Interviewer: What is the target, and which part of it does the binder face?
The target sequence is: MREQDCIALLRHAGCSEGVIAHCRAVRDLALTYASNPIVDRDLVEAGALLHDIGRGVTHDLHHAEAGGAICRSLGLDDAVAAIVERHIGAGLTTDECSILNLTPCDCMPRTLEEKIVAHADNLVKGTRIITLEERLVRAIALPRRQRKRIYRLALEVELLR
The starting binder, a nanobody, is: QVQLQESGGGSVQPGGSLTLSCAASGYTRSITIMGWFRQAPGKENEGVAAILMSTGFTTYADSVKGRFTISRDNAKDTVYLRMNSLKPEDTAIYYCASFSLTRVLLDDFEYWGQGTQVTVSS

A model of the two together, with the target as the first chain:
Amino acid sequence: MREQDCIALLRHAGCSEGVIAHCRAVRDLALTYASNPIVDRDLVEAGALLHDIGRGVTHDLHHAEAGGAICRSLGLDDAVAAIVERHIGAGLTTDECSILNLTPCDCMPRTLEEKIVAHADNLVKGTRIITLEERLVRAIALPRRQRKRIYRLALEVELLR
Amino acid sequence: QVQLQESGGGSVQPGGSLTLSCAASGYTRSITIMGWFRQAPGKENEGVAAILMSTGFTTYADSVKGRFTISRDNAKDTVYLRMNSLKPEDTAIYYCASFSLTRVLLDDFEYWGQGTQVTVSS
């Protein structure tokens, strides 16, 4: 799937130019983790470009599940929809989704491509790349388990570079 | 490793002020982040404030913004939490924590102090 096609889908879903610029920045960073041949580079690129497609309909944490639904309604690969659904932080367990008033589901990233996109999204604020240290300082309000998962996800993905 | 010692806790009236300090010892050059956490009776541990040791970038929980200030003295390997306009809901054990982030997968990236009690009488 070409970049221009992903951007057109983002616009048709109602995403702002700010959201699109963010998705491009996340894609650029995510591809730096995708040079190892065990990683599906095309999947990482499409998943990163489309990860925030749900922001066309909502700006809260529901954008991940809304984005997955949009991807499936468009007939996109389930692997792309899974990246979109699992990109929040380092993932959310069923119980954590319930506490946050999201649909209870296990939204933990599982594949290398899902982990790469979630990690890259953690290190992009707007269009600016931030350090893991800044990301963790910004995570002070998260439960300890969620902060630990963000750190461990980062260590795992950084090994691919 | 890193050891942390909190001090400065105590009892105050609502509207009062306290300053907590946390002295770090051991491998303090590995510390990238220091922060304050609190646990009230029957509640989970929650983050209060954190500081990035290299830049001084700070963040705060919404419940304490405008009332609490975290600061650092890198020469003394010490961070402070100045707490103003204290409320009864600020009553908790306050813990200092340090984070030593590396590029190698390690389980020992968080170090915690023993805690210091802060009590704000209703």

Designer: It is an HD domain-containing protein from Methanomicrobiales, an order of methane-producing archaea, and the sequence may be only one domain of it. The site is mostly helical. It offers greasy side chains (L132, L136, V137, I140, Y151, L155), two acids (E133, E134) and many basic residues (R138, R144, R147, K148, R152). Each chain is numbered sequentially from its first residue.

Interviewer: How does the starting binder sit there, and how solid is the evidence?

Designer: Its CDR2 residues F57 and T59 lie near the target's V137, while CDR3 residues L101 and F109 reach Y151. The binder's E110 pairs with the target's R144. Structures and binding changes alike are computer predictions; no experiment has confirmed them.

Interviewer: The first trial makes two swaps, F57→L in CDR2 and L105→S in CDR3. Does the pair give the binder better affinity than the starting design has?

Designer: Yes, better predicted affinity, so both swaps carry forward as the baseline. F57 lies against the target's E134, V137 and R138; L57 keeps the first two. L105 rests on the target's L155, whereas S105 only grazes Y151. Leucine may simply be a neater greasy fit than phenylalanine at 57, but the trial doesn't separate the two swaps.

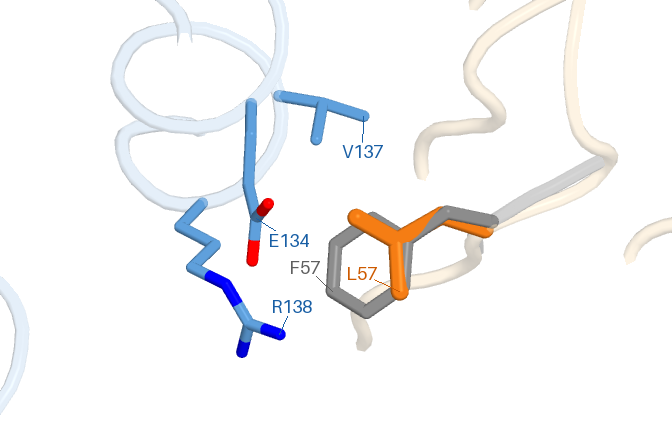
Binder swap F57→L beside target residues E134, V137 and R138, with the old side chain gray, the new one orange and the target blue. Here and below, any dashes link polar atoms that lie close in one sampled model; the text counts only contacts that most of the models share.

Interviewer: The next trial combines L52→G and L57→I in CDR2 with L101→V in CDR3. Does this variant lose affinity?

Designer: No, predicted affinity is preserved, and the baseline stays as it is. L52 leans on the target's E133, which G52 scarcely meets. I57 keeps E134 but not V137, and V101 keeps L132, L136 and Y151 but not E133. Meanwhile the binder's S54 and T55 gain hydrogen bonds to E133, T55 through its backbone. Those polar contacts may offset the lost packing.

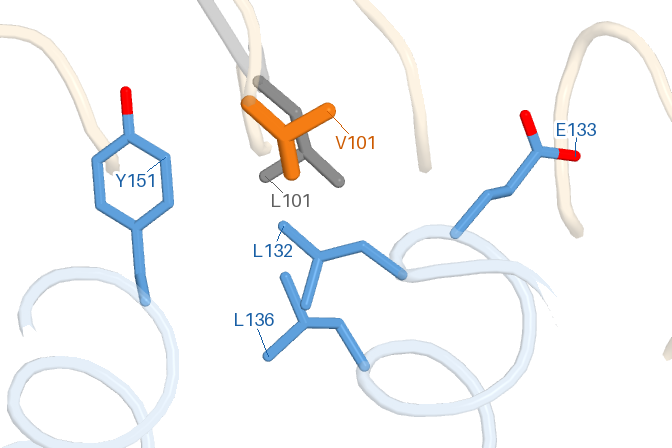
Binder swap L101→V beside target residues L132, E133, L136 and Y151.

Interviewer: Now L57→V and T59→L, both in CDR2. What is the expected binding outcome relative to the baseline?

Designer: Likely impaired, and by a large margin, so neither swap is kept. In the baseline, L57 touches the target's E134 and V137, and T59 touches V137, R138 and I140. For the variant, the model can't settle on how the binder sits, so there are no new contacts to compare. Both replacements are still greasy, and the contacts don't explain the drop.

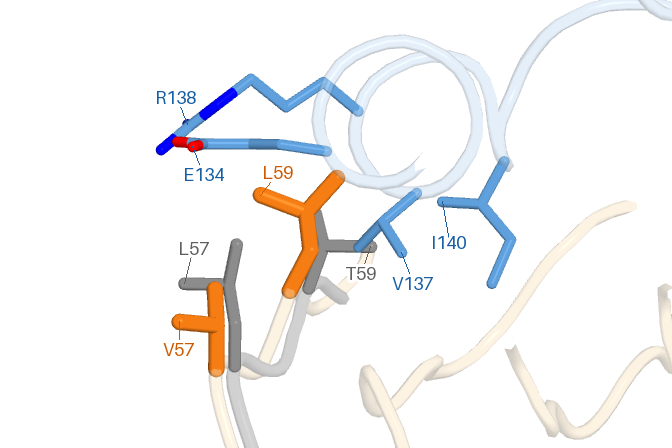
Binder swaps L57→V and T59→L beside target residues E134, V137, R138 and I140.

Interviewer: Next come I51→T in CDR2 and S105→L in CDR3. Does the pair improve affinity over the baseline?

Designer: No, about equal predicted affinity, so the baseline stands. I51 only brushes the target's V137, and T51 does the same. S105 has a faint contact with Y151, and L105 has no steady one. Neither position does much here before or after, which probably explains the flat result.

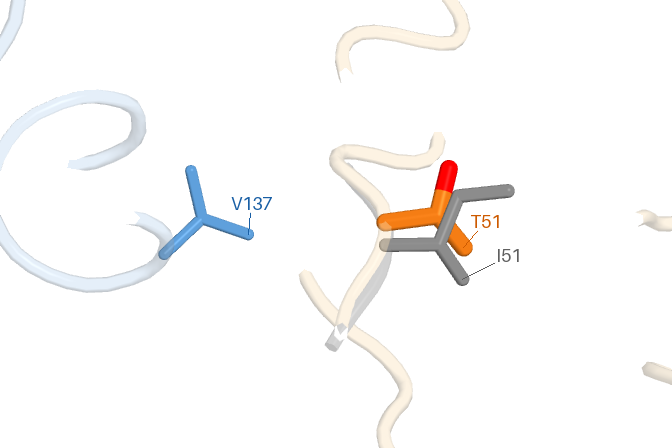
Binder swap I51→T near target residue V137.

Interviewer: A single swap in CDR3, L101→R. Does it cost the binder affinity?

Designer: No, it gains affinity, and the predicted gain is large. R101 joins the baseline. L101 packs among the target's L132, E133, L136 and Y151. R101 keeps L132 and forms a salt bridge with E133. The binder also shifts: L52 now reaches E134 and V137, while F109 gives up K148. The likeliest reason is charge, since a positive side chain suits an acid better than a greasy one does.

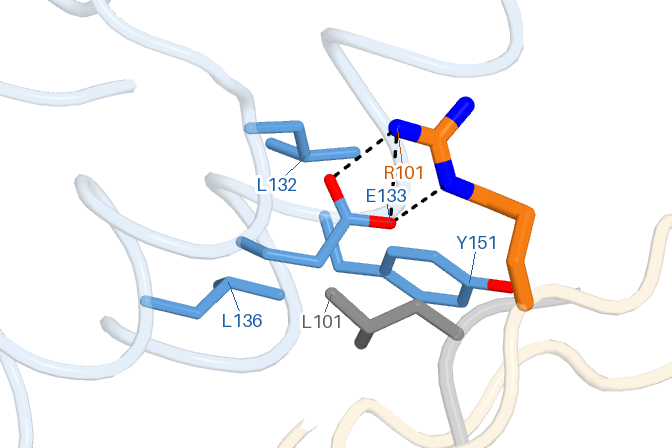
Binder swap L101→R beside target residues L132, E133, L136 and Y151.

Interviewer: Another single CDR3 swap, L106→Q. What is the expected outcome against the baseline?

Designer: Likely impaired, severely, so L106 stays. L106 lies along the target's R152 and also bonds to it through its backbone. Q106 has no steady contact at all. F109 picks up K148 and Y151, but F37 and A50 both let go of I140. Glutamine's polar side chain is probably a poor stand-in for a greasy one here.

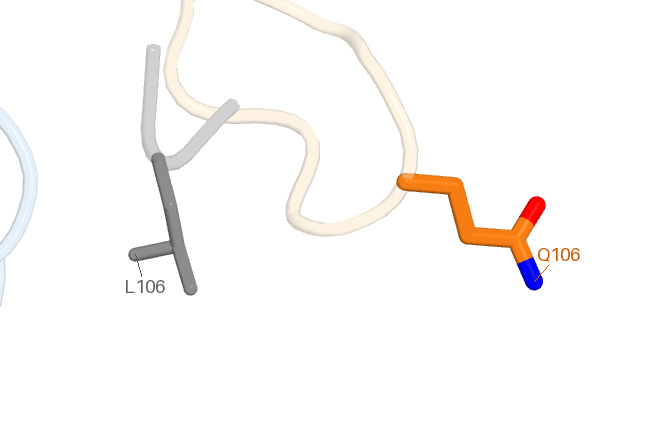
Binder swap L106→Q, with the old binder laid onto the new pose and no target residue close enough to be drawn.

Interviewer: And L106→Y at the same place? Does that give better affinity than the baseline?

Designer: No, about equal affinity is predicted, and the baseline keeps its leucine. Y106 retains the backbone hydrogen bond to the target's R152, and its side chain rests on L155 instead of R152. The binder's T102 loses its backbone bond to Y151. Tyrosine is large and aromatic, so it can probably still supply the packing that L106 provides.

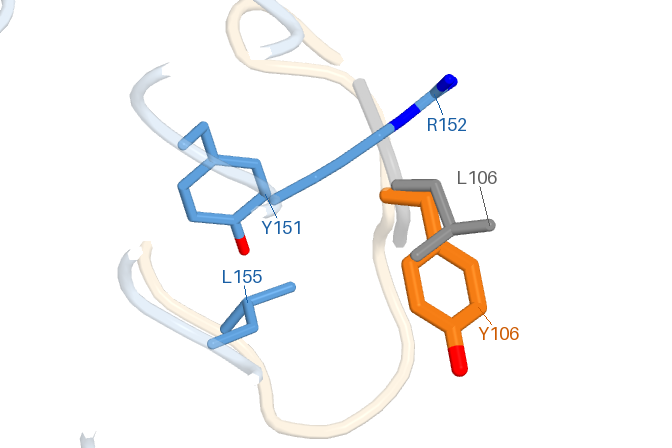
Binder swap L106→Y beside target residues Y151, R152 and L155.

Interviewer: Then F109→E, near the end of CDR3. Does the variant lose affinity?

Designer: Yes, affinity is lost, and heavily, according to the prediction. F109 stays. It sits against the target's I140, and E109 has no steady contact. The neighboring E110 gains a salt bridge with R144, yet A50 and L52 both lose V137. A charged side chain likely can't replace an aromatic one against a greasy residue.

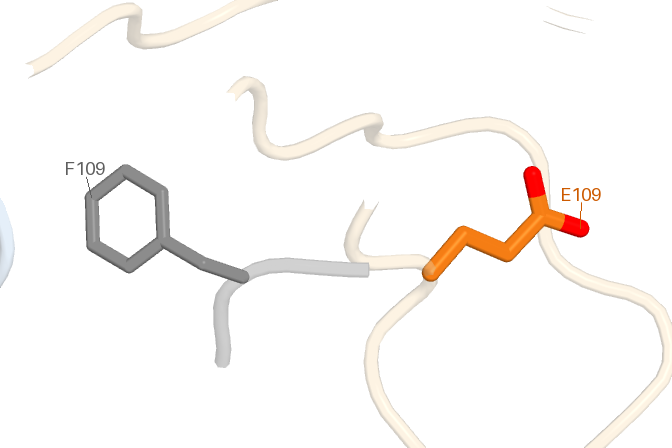
Binder swap F109→E, with the old binder laid onto the new pose and no target residue close enough to be drawn.

Interviewer: Back to CDR2, with A50→L and L52→Y together. What is the expected outcome?

Designer: Likely impaired relative to the baseline, again by a lot, so both swaps are dropped. A50 touches the target's V137 and I140, while L52 touches E133, E134 and V137. The model finds no reliable placement for the variant. Both new side chains are bulkier, so crowding is possible, but the trial can't say which one matters.

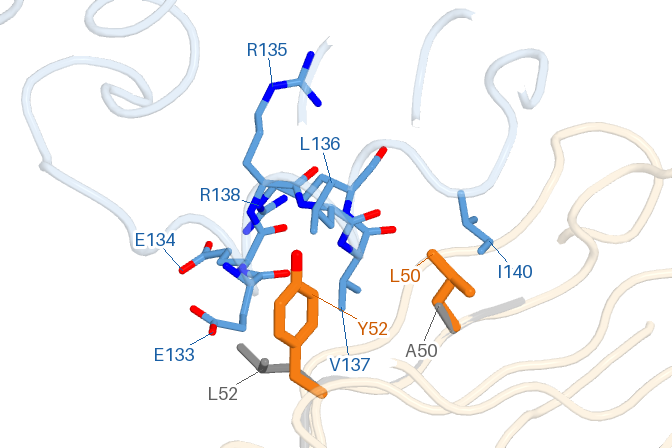
Binder swaps A50→L and L52→Y, with the variant laid onto the earlier design's pose, near target residues E133, E134, V137 and I140.

Interviewer: Two CDR3 swaps now, R103→Y and D107→N. Do they give better affinity than the baseline?

Designer: No, much poorer predicted affinity, and the baseline is unchanged. R103 hardly meets the target's L159, while Y103 gains packing on L155. D107 forms salt bridges with K148 and R152, and N107 has no steady contact. Losing the negative charge is the likelier culprit, though the swaps came as a pair.

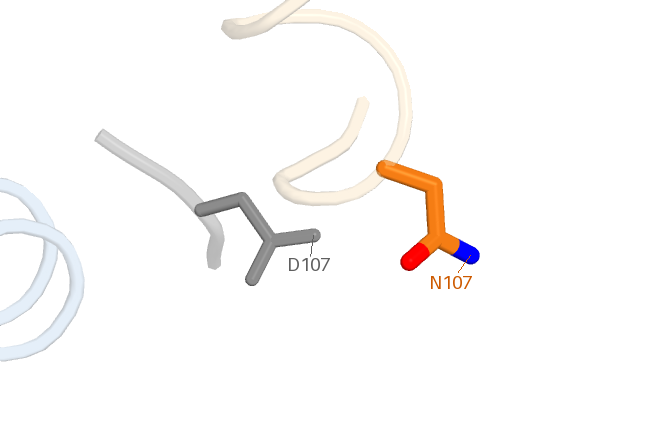
Binder swap D107→N, with the old binder laid onto the new pose and no target residue close enough to be drawn.

Interviewer: Three swaps: T59→Y in CDR2, plus T102→R and S105→P in CDR3. Does this variant lose affinity?

Designer: No, it gains affinity in the prediction, and all three swaps enter the baseline. Y59 keeps the target's V137 and R138 but drops I140. R102 keeps the backbone bond to Y151 that T102 makes. S105 bonds to Y151 through its backbone, whereas P105 packs on Y151 and L155. D107 now pairs with R144 instead of K148 and R152. The added greasy surface at 105 may help, but no single swap can take the credit.

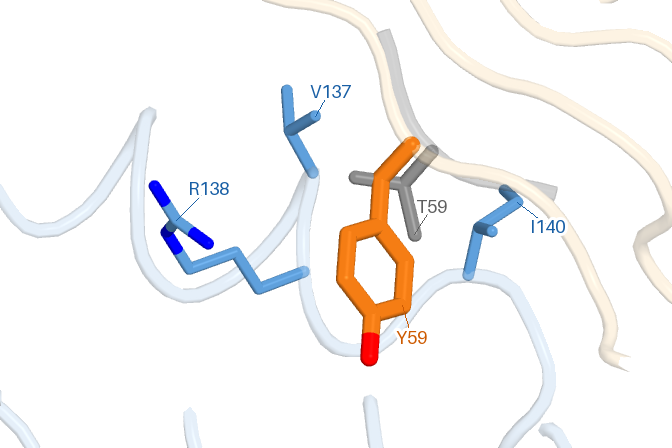
Binder swap T59→Y beside target residues V137, R138 and I140.

Interviewer: Next, I33→V in CDR1 with A50→V and L57→A in CDR2. What is the expected outcome?

Designer: Likely impaired relative to the baseline, by a wide margin, so none is kept. I33 lies on the target's E133 and V137, A50 on V137 and I140, and L57 on E134. The variant has no dependable modelled placement, so its contacts can't be read. All three swaps change side-chain size, which may upset the fit, but the trial doesn't show where.

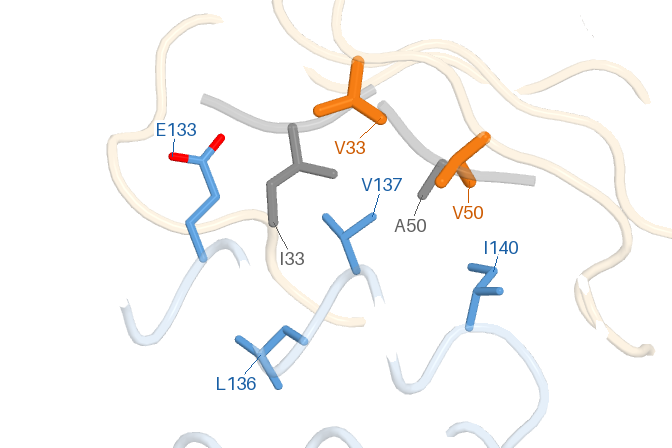
Binder swaps I33→V and A50→V beside target residues E133, L136, V137 and I140.

Interviewer: L106→Q returns, this time with D107→Q beside it. Does the pair improve on the baseline?

Designer: No, far poorer affinity is predicted, and the baseline holds. L106 now makes a backbone hydrogen bond to the target's K148, and D107 a salt bridge with R144. Q106 and Q107 have no steady contact. Y59 gains I140, but R101 loses L132. Glutamine carries no charge, so it can't replace D107's salt bridge, which probably accounts for part of the loss.

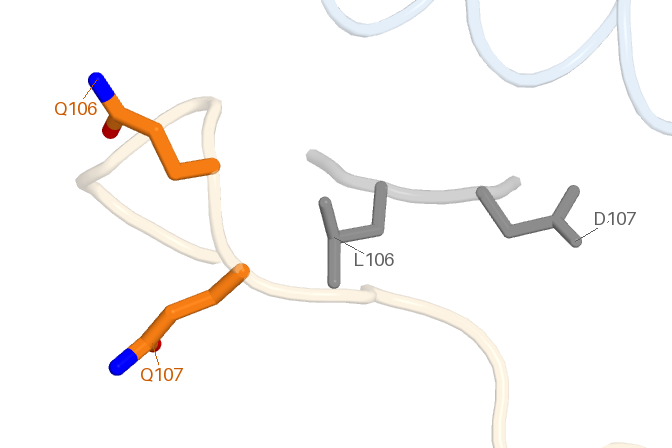
Binder swaps L106→Q and D107→Q, with the old binder laid onto the new pose and no target residue close enough to be drawn.

Interviewer: Now R101→L and R102→G, side by side in CDR3. Does this variant lose affinity?

Designer: Yes, affinity is lost, a clear predicted drop, so both arginines stay. R101 touches the target's L132 and Y151 and pairs with E133. L101 packs on E133, L136 and Y151 without the salt bridge. G102 keeps the backbone bond to Y151. The binder shifts as well. Losing the charge pairing at 101 is the likely reason, though R102→G may contribute.

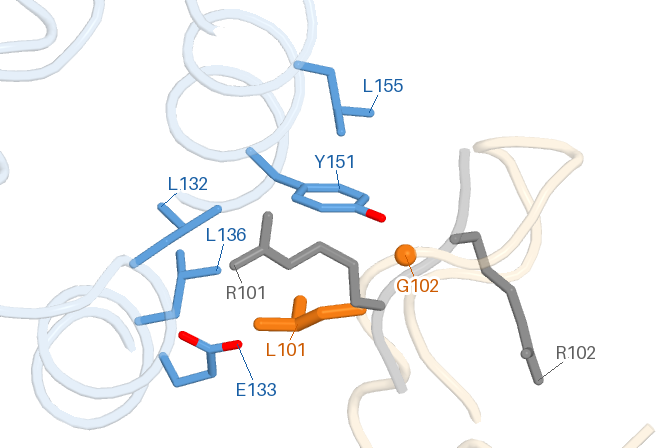
Binder swaps R101→L and R102→G beside target residues L132, E133, L136, Y151 and L155.

Interviewer: L57→K in CDR2, with R101→H and R102→K in CDR3. What is the expected outcome?

Designer: Likely impaired relative to the baseline, and badly, so the baseline stays. K57 trades L57's packing on the target's E134 for a salt bridge with it, but it also sits near two like charges, R128 and R138. H101 keeps only glancing contacts and loses the salt bridge with E133. K102 no longer has the backbone bond to Y151. Weaker charge pairing at 101 is a plausible cause, but three swaps are tangled together.

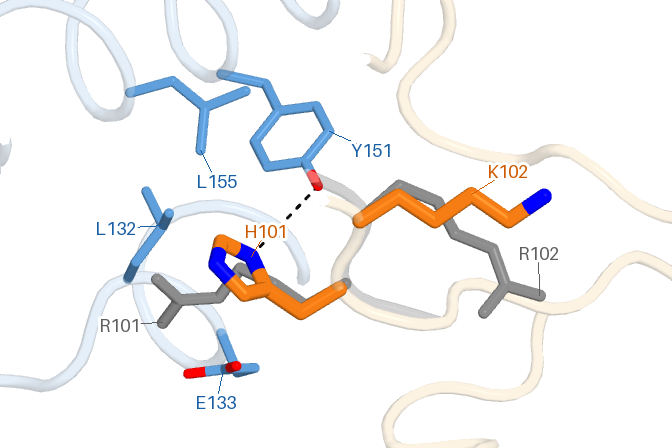
Binder swaps R101→H and R102→K beside target residues L132, E133, Y151 and L155.

Interviewer: And I33→S in CDR1, with R101→F and F109→Q in CDR3? Does the set give better affinity?

Designer: No, much poorer predicted affinity, and the swaps are discarded. S33 merely skims the target's V137, where I33 packs on both E133 and V137. F101 rests on L136 and Y151 but can't form R101's salt bridge with E133. Q109 trades I140 for Y151. Greasy contact and a charge pair are both lost, and their shares can't be separated.

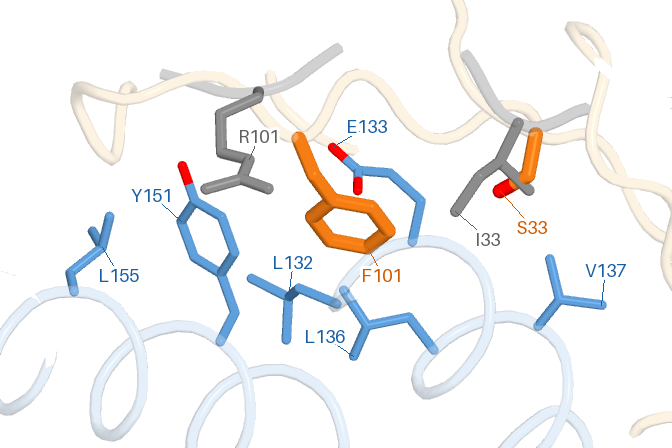
Binder swaps I33→S and R101→F beside target residues L132, E133, L136, V137 and Y151.

Interviewer: Which design is the overall best?

Designer: The one from the trial of T59→Y, T102→R and S105→P, which also carries F57→L and L101→R. Its predicted affinity is far better than the starting design's.
The final sequence is: QVQLQESGGGSVQPGGSLTLSCAASGYTRSITIMGWFRQAPGKENEGVAAILMSTGLTYYADSVKGRFTISRDNAKDTVYLRMNSLKPEDTAIYYCASFSRRRVPLDDFEYWGQGTQVTVSS

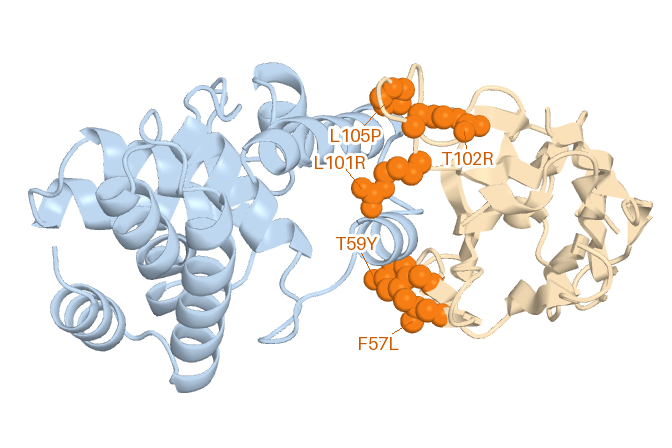
The whole final complex, with the target pale blue, the binder pale orange and the side chains that differ from the start shown as orange spheres.

Interviewer: So what does this target want from a binder?

Designer: The predictions favor arginine at 101 most clearly, to pair with the target's E133. It is the one large gain from a single swap, and every variant that removes it fares worse. At 106 they favor a sizable, largely greasy side chain: leucine and tyrosine come out level, while glutamine does badly. At 109 they favor phenylalanine against I140; glutamate alone is harmful, and glutamine fails in company.

Other lessons are less certain because swaps came together. Aspartate at 107 appears to suit the basic patch of R144, K148 and R152, and both uncharged replacements sit in losing sets. Alanine at 50 and isoleucine at 33 look worth keeping. Leucine at 57 seems a good choice: isoleucine is tolerated in one set, but valine, alanine and lysine all appear in failures. At 59, tyrosine belongs to a winning set and leucine to a losing one. Proline at 105 also arrives with a gain, though that position seems forgiving.

What the predictions advise against is giving up the charge pairs with E133 and the basic patch, or putting polar side chains where the binder needs greasy contact with I140.